Q: The target is immunity protein Imm1 of a predicted polymorphic toxin system from Micromonospora pisi.

Target sequence: MSYVMTNPNMTDIPLADPEHGLTEFDEHIHLFMPFGGQGQSLWFSPEPGAEPELRVDIDIAADRAALNWLADDTYAVELPPGPPIRVQWATDAPVVDVPGETARVSVDTARRAVRAYLSTGGRPGGLEWVAEEPDVGLD

Starting nanobody: QVQLQESGGGLVEAGGSLRLSCLGSGLISSFNVVGWFRQAPGKEREFVASIYMDDGSTNYADSVKGRFTISRDNAKNTVYLQMSSLKPEDTAVYYCAGDSLKGLPVWGQGTQVTVSS

Folding the sequences together gives this model.
């Protein structure tokens, strides 16, 4: 069985190996990025039809991404919290705000994490993973 | 995971109105955003309207502004799409979908709207 990357158009792209997966990842974040700095969401699953294990919300213009390990709902941390990033969760839809408290890695780190996931099938190593802090912005 | 089910589609004459409903199997307010999309035969799925579940703010595709209204009723666990001044080009299968910033967006099965001229 092959890993699958799912894009906001809900297209499941079977990945033959980690290098193919990185090619698809790079193409999606660079070629399909909306003008004006919009980002996008991508999901990675261990096989067709499986629940995703890794969600990547990524904005190249901001050089920020949220890496969410879905099994335990933890987020990778590299950078201090910043402004929210905005990502397209479905083709042609308005963006959704991803909290700056969760968008804590650079694009390069997100790419390395995707490679690690596709190589091992586990939560990417070499990163600190923390639970999302309670949202105190809205009462 | 919360699932979504559309209802309220049907056949209506041009100039008429319909209200579509999107019912959640669990709390629909658990989504960050819920939206309506549509797909006509031979065309790609396109965005229609969305509502942010935190503050209720809305967005619309240009083609439906002034004619369609998205709203929510948290007590009924439902998001609505009120469609007015319907045109034959509004004929499509209408889908609701939601994103929680976690797993995949959840998509309903769709409801057919047919506008006769």
């Amino acid at each position: 069985m092959s890993y699958v990357m799912t894009n906001p158009n809900m297209t499941d792209i079977p990945l033959a190996d980690p290098e193919h997966g990185l090619t698809e990842f790079d193409e999606h974040i660079h070629l399909f990025m909306p003008f004006g700095g919009q980002g996008q969401s991508l999901w990675f699953s261990p096989e067709p039809g499986a629940e995703p294990e890794l969600r990547v919300d990524i904005d190249i213009a901001a050089d920020r991404a949220a890496l969410n390990w879905l099994a335990d709902d933890t987020y990778a941390v590299e950078l201090p919290p910043g402004p929210p990033i905005r990502v397209q969760w479905a083709t042609d839809a308005p963006v959704v705000d991803v909290p700056g408290e969760t968008a804590r890695v650079s694009v390069d780190t997100a790419r390395r994490a995707v490679r690690a996931y596709l190589s091992t099938g586990g939560r990417p190593g070499g990163l600190e993973w923390v639970a999302e802090e309670p949202d105190v912005g809205l009462d | 995971q919360v699932q979504l089910q559309e209802s309220g589609g049907g056949l209506v004459e041009a100039g008429g109105s319909l209200r579509l409903s999107c019912l959640g199997s669990g709390l629909i307010s658990s989504f960050n955003v819920v939206g309506w999309f549509r797909q006509a035969p031979g065309k790609e799925r396109e965005f229609v309207a969305s509502i942010y579940m935190d503050d209720g703010s809305t967005n619309y595709a240009d083609s439906v502004k002034g004619r369609f209204t998205i709203s929510r009723d948290n007590a009924k666990n439902t998001v609505y799409l009120q469609m007015s001044s319907l045109k034959p080009e509004d004929t499509a299968v209408y889908y609701c979908a939601g994103d929680s910033l976690k797993g995949l967006p959840v998509w309903g099965q769709g409801t057919q709207v047919t506008v006769s001229s």

A: All structures and outcomes here are computed predictions, with nothing measured in a laboratory.

Q: Numbering each chain sequentially, what do the binder substitutions G35T and N59L do in the first round?

A: The modelled interaction gets stronger, and both enter the baseline, the best design so far. The binder's Gly35 only grazes target Trp89, whereas Thr35 rests against it. Leu59 keeps the contact Asn59 makes with target Pro94, with a nonpolar side chain suited to that ring. Contacts with target Met10, Ala90 and Val98 slip elsewhere, and this round cannot credit either substitution alone.

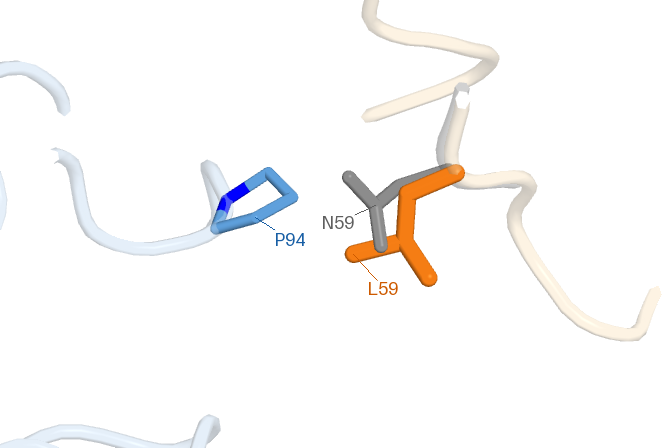
N59L beside target Pro94, with the old side chain gray, the new one orange and the target residue blue. Only one of the repeated predictions is pictured each time, with dashes for its possible hydrogen bonds; the text follows the consensus of the predictions, so the two can differ.

Q: What about S50D?

A: It strengthens the modelled interaction and joins the baseline. Serine and aspartate alike only brush target Pro94, and the binder's Tyr52 loses a hydrogen bond to the backbone of target Val95, so the contacts do not explain the gain.

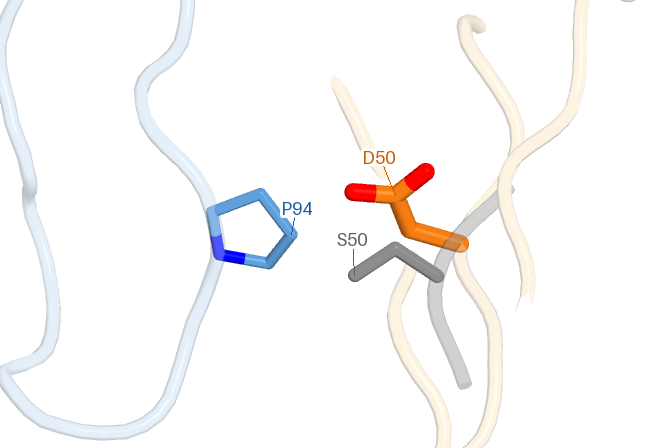
S50D near target Pro94.

Q: How does D99K fare?

A: The modelled interaction gets much weaker. Asp99, in the binder's CDR3 loop, forms a salt bridge with target Arg55 and lies against target Trp89. With lysine, no reliable binding arrangement emerges, plausibly because a positive charge replaces the arginine's negative partner.

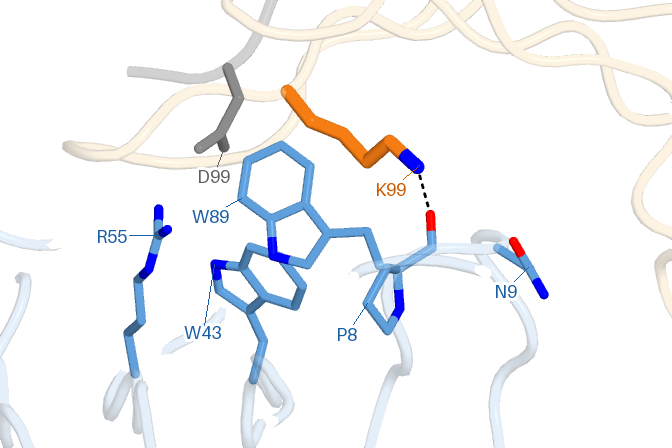
D99K with target Trp43, Arg55 and Trp89.

Q: And P105Q?

A: It greatly weakens the modelled interaction. The binder's Pro105 nestles among target Met10, Trp43 and Trp89, a hydrophobic patch that suits a compact ring. Glutamine is flexible and polar, though its contacts are unknown because the complex becomes uncertain.

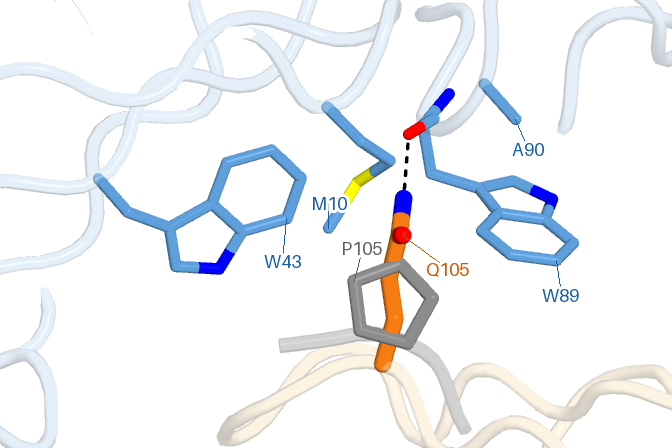
P105Q with target Met10, Trp43 and Trp89.

Q: What does P105Y do at the same position?

A: Again the modelled interaction is far weaker, and the binder has no dependable placement. An aromatic ring does not stand in for proline beside the tryptophans, suggesting that proline's size or its restraint on the loop matters.

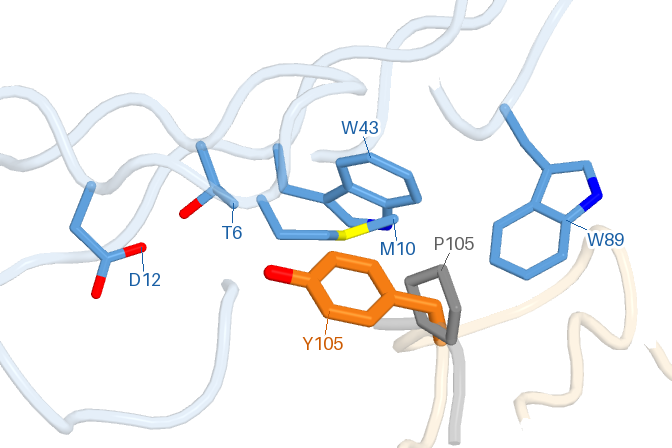
P105Y among target Thr6, Met10, Trp43 and Trp89.

Q: What happens with D99L and K102R together?

A: The modelled interaction weakens sharply, leaving no trustworthy structure. Leucine cannot form the salt bridge to target Arg55. In the baseline, the binder's Lys102 pairs with target Asp73 and Glu132, hydrogen-bonds to Tyr75, and makes backbone hydrogen bonds with Trp43 and Arg55. Arginine keeps the charge but changes the shape, and its share of the loss is unknown.

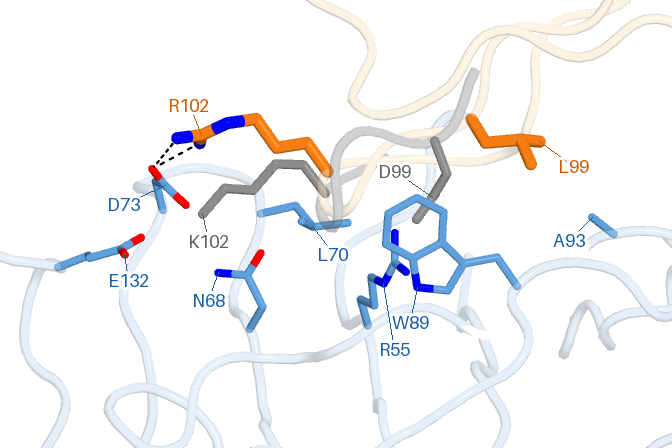
D99L and K102R with target Arg55, Asp73, Trp89 and Glu132.

Q: How about D50Y with L101T?

A: This pair makes the modelled interaction weaker. Unlike aspartate, the binder's Tyr50 lies against target Pro94 and Val96 and hydrogen-bonds to the Val95 backbone. Binder position 101 skims the target with either side chain. Elsewhere, contacts form with target Asp97, but the binder's Lys102 loses its bond to target Tyr75. That loss may contribute, and the added contacts bring no net benefit.

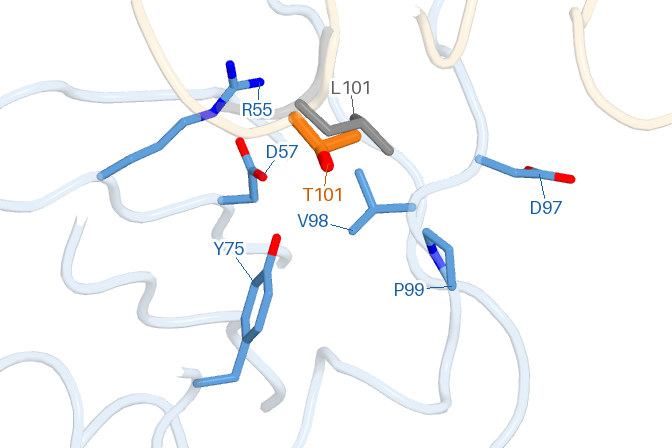
L101T near target Arg55, Asp57, Tyr75 and Val98.

Q: What comes of V33M and L59A?

A: The result is a weaker modelled interaction. The binder's Met33 touches target Trp89 and Val96, as valine does, while Ala59 no longer reaches target Pro94. Losing that nonpolar contact is a plausible cause, though methionine's bulk could also matter.

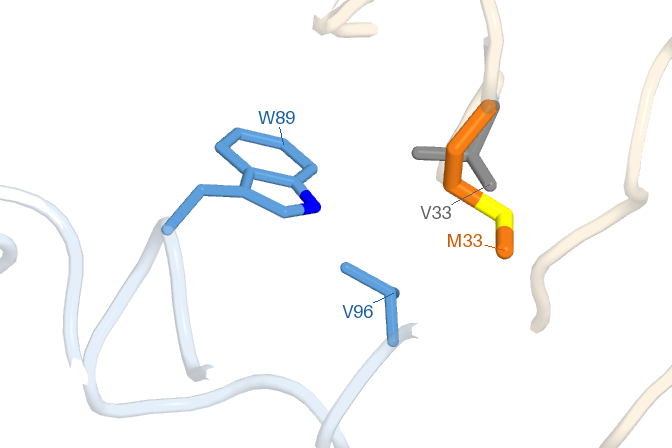
V33M beside target Trp89 and Val96.

Q: What is the effect of T35K?

A: The modelled interaction becomes much weaker. The binder's Lys35 still meets target Trp89, and adds a contact with Ala93 and a hydrogen bond to the Pro94 backbone. However, the binder's Phe37 comes away from Trp89, so the long, charged side chain may disturb the fit around that ring.

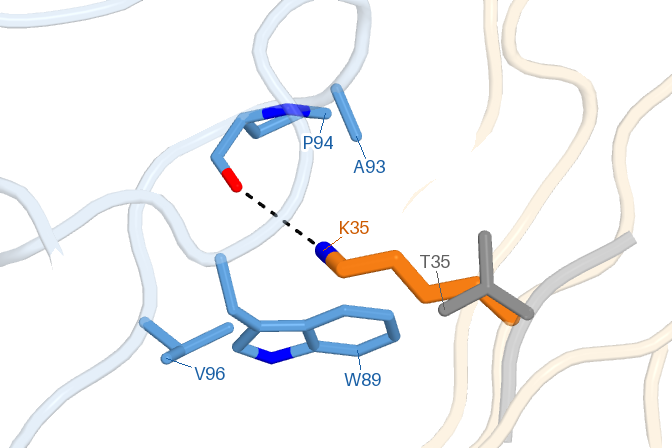
T35K with target Trp89, Ala93 and Pro94.

Q: And the round with D99R and G103Q?

A: It leaves the modelled interaction far weaker, with no credible arrangement of the complex. Arginine puts a like charge where aspartate pairs with target Arg55. The binder's Gly103 makes backbone hydrogen bonds with target Trp43 and Arg55, which adding a side chain might upset. Either substitution could be responsible.

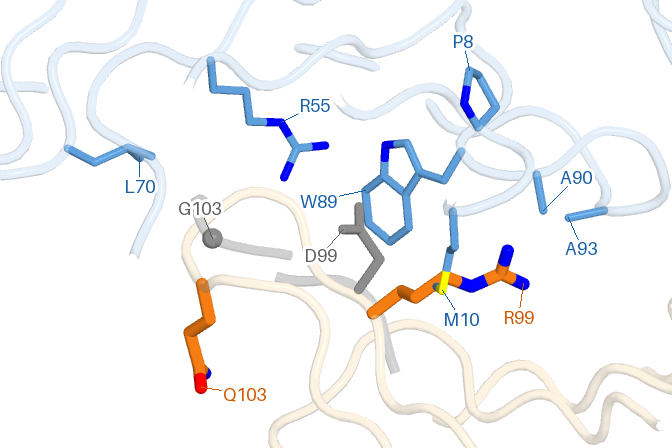
D99R and G103Q near target Met10, Arg55 and Trp89.

Q: How do T35N and P105A compare with the baseline?

A: They weaken the modelled interaction considerably. The binder's Asn35 stays against target Trp89, as does Ala105, but alanine gives up proline's contacts with target Met10 and Trp43. That fits the other results at position 105, although the more polar asparagine may add to the cost.

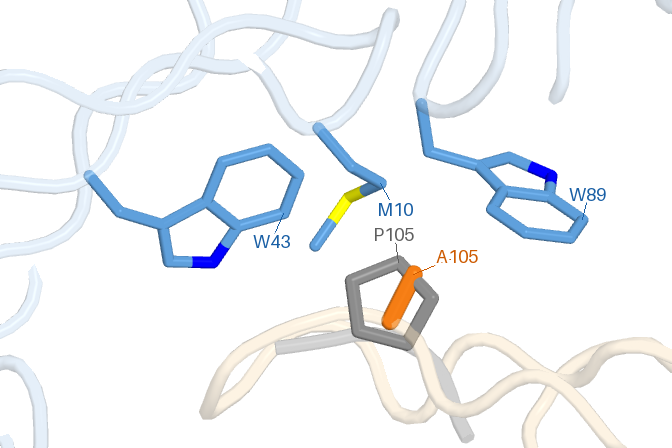
P105A with target Met10, Trp43 and Trp89.

Q: What about L101A and L104V?

A: Here the modelled interaction gets much weaker. The binder's Leu104 reaches target Thr6, Trp43 and Pro52, while the shorter valine keeps only Pro52. The binder's Ala101 settles against target Val98, and a few contacts form elsewhere. However, the binder's Thr35 leaves target Trp89, and its Phe37 and Arg45 lose a contact and a salt bridge, respectively, with target Asp92. Trimming both leucines seems to shift the wider interface.

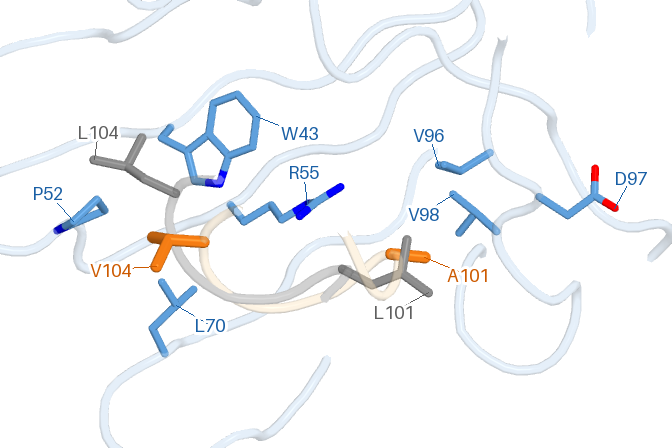
L101A and L104V with target Trp43, Pro52 and Val98.

Q: What does T35G, a return to the starting residue, show?

A: The modelled interaction weakens greatly. Glycine loses threonine's hold on target Trp89. Target Asp92 also parts from the binder's Phe37 and Arg45 and ends up near the binder's like-charged Glu44. This single substitution shows that Thr35 matters in the baseline, perhaps by helping to seat the neighbouring framework.

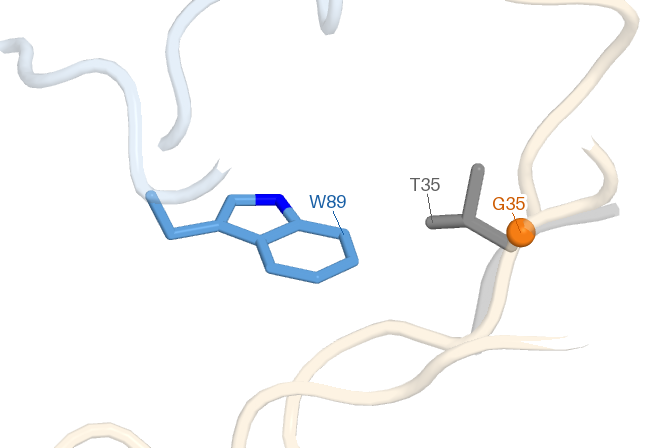
T35G beside target Trp89.

Q: How does D50R with Y52W turn out?

A: A far weaker modelled interaction results. The binder's Arg50 gains a firm contact with target Pro94 and hydrogen bonds to the Pro94 and Val95 backbone. Its Trp52 loses tyrosine's contact with target Val96 and only grazes Val95. Bulk or the charge reversal may be at fault, but the contacts alone do not account for so large a drop.

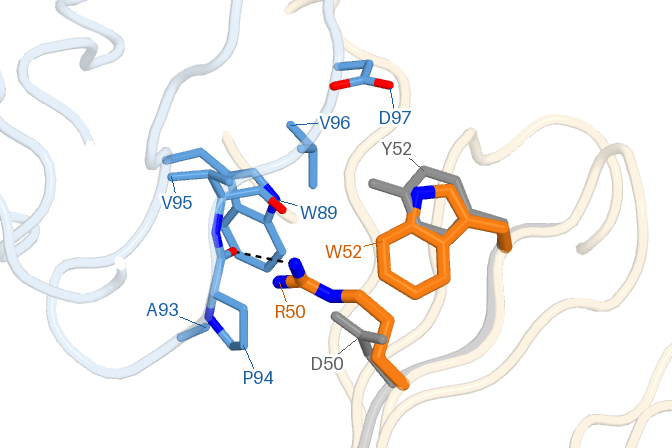
D50R and Y52W along target Pro94, Val95 and Val96.

Q: What does D99F do?

A: It makes the modelled interaction much weaker, and the binder's position becomes uncertain. Phenylalanine could in principle lie against target Trp89, but it cannot pair with Arg55. Every replacement tried for the binder's Asp99 removes the negative charge, which points to the salt bridge as important.

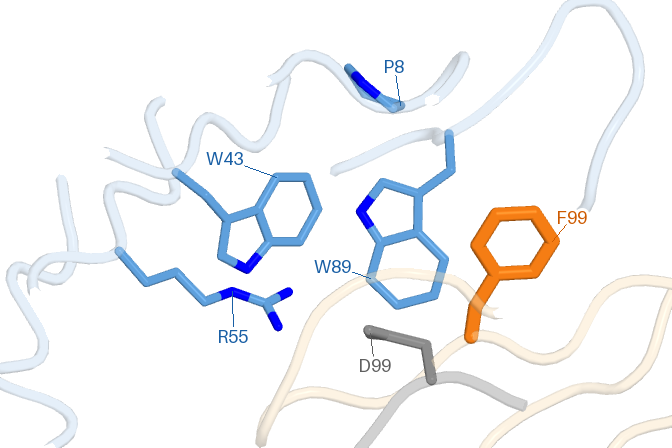
D99F with target Trp43, Arg55 and Trp89.

Q: And Y52D?

A: The modelled interaction is essentially unchanged, and the baseline keeps Tyr52. Aspartate gives up the contact with target Val96 and makes no lasting one of its own, so that contact appears dispensable.

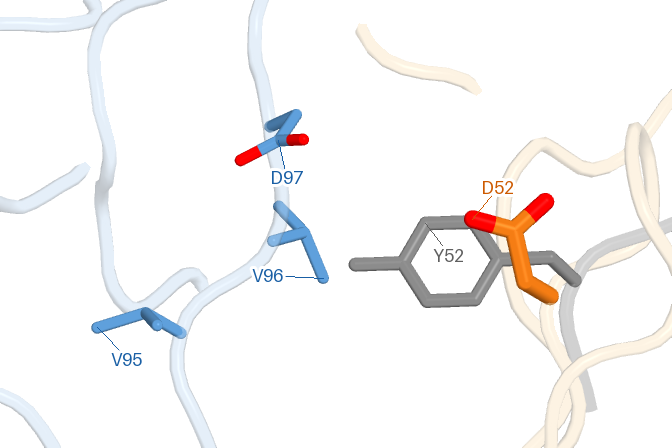
Y52D near target Val95, Val96 and Asp97.

Q: Which design is best overall?

A: The one carrying G35T, S50D and N59L, whose modelled interaction is much stronger than the starting nanobody's.

Final sequence: QVQLQESGGGLVEAGGSLRLSCLGSGLISSFNVVTWFRQAPGKEREFVADIYMDDGSTLYADSVKGRFTISRDNAKNTVYLQMSSLKPEDTAVYYCAGDSLKGLPVWGQGTQVTVSS

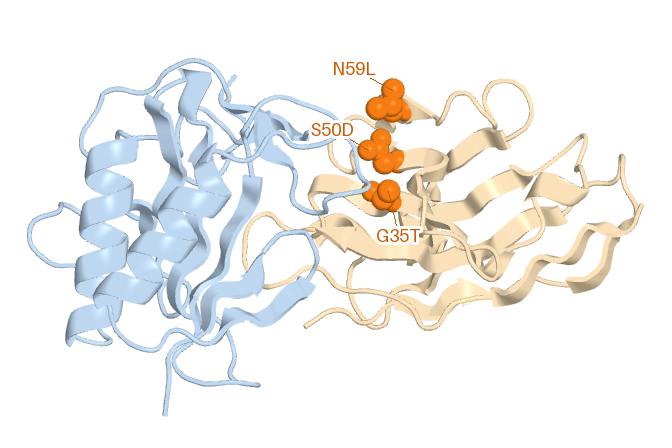
The final complex, with the target pale blue, the binder pale orange and the side chains changed by G35T, S50D and N59L as orange spheres.

Q: What does this target want from a binder?

A: The predictions favor a snug fit around target Trp89, supplied by the binder's Val33, Thr35, Phe37, Ala97 and Pro105. Threonine at 35 does far better than glycine or lysine, and proline at 105 far better than glutamine or tyrosine.

They also favor matched charges, with binder Asp99 facing target Arg55, binder Lys102 facing Asp73 and Glu132, and binder Arg45 facing Asp92. Of these, only Asp99 is tested alone. The binder's Gly103 supplies backbone hydrogen bonds, and its leucines at 59 and 104 cover target Pro94 and Trp43 respectively, though their support comes from paired substitutions. Aspartate is preferred at 50 for unclear reasons, while position 52 tolerates losing its ring.

The predictions argue against removing the charge at 99, replacing Pro105 or shortening the contacting leucines. Designs with a large residue at 50 also fare worse, despite their extra hydrogen bonds.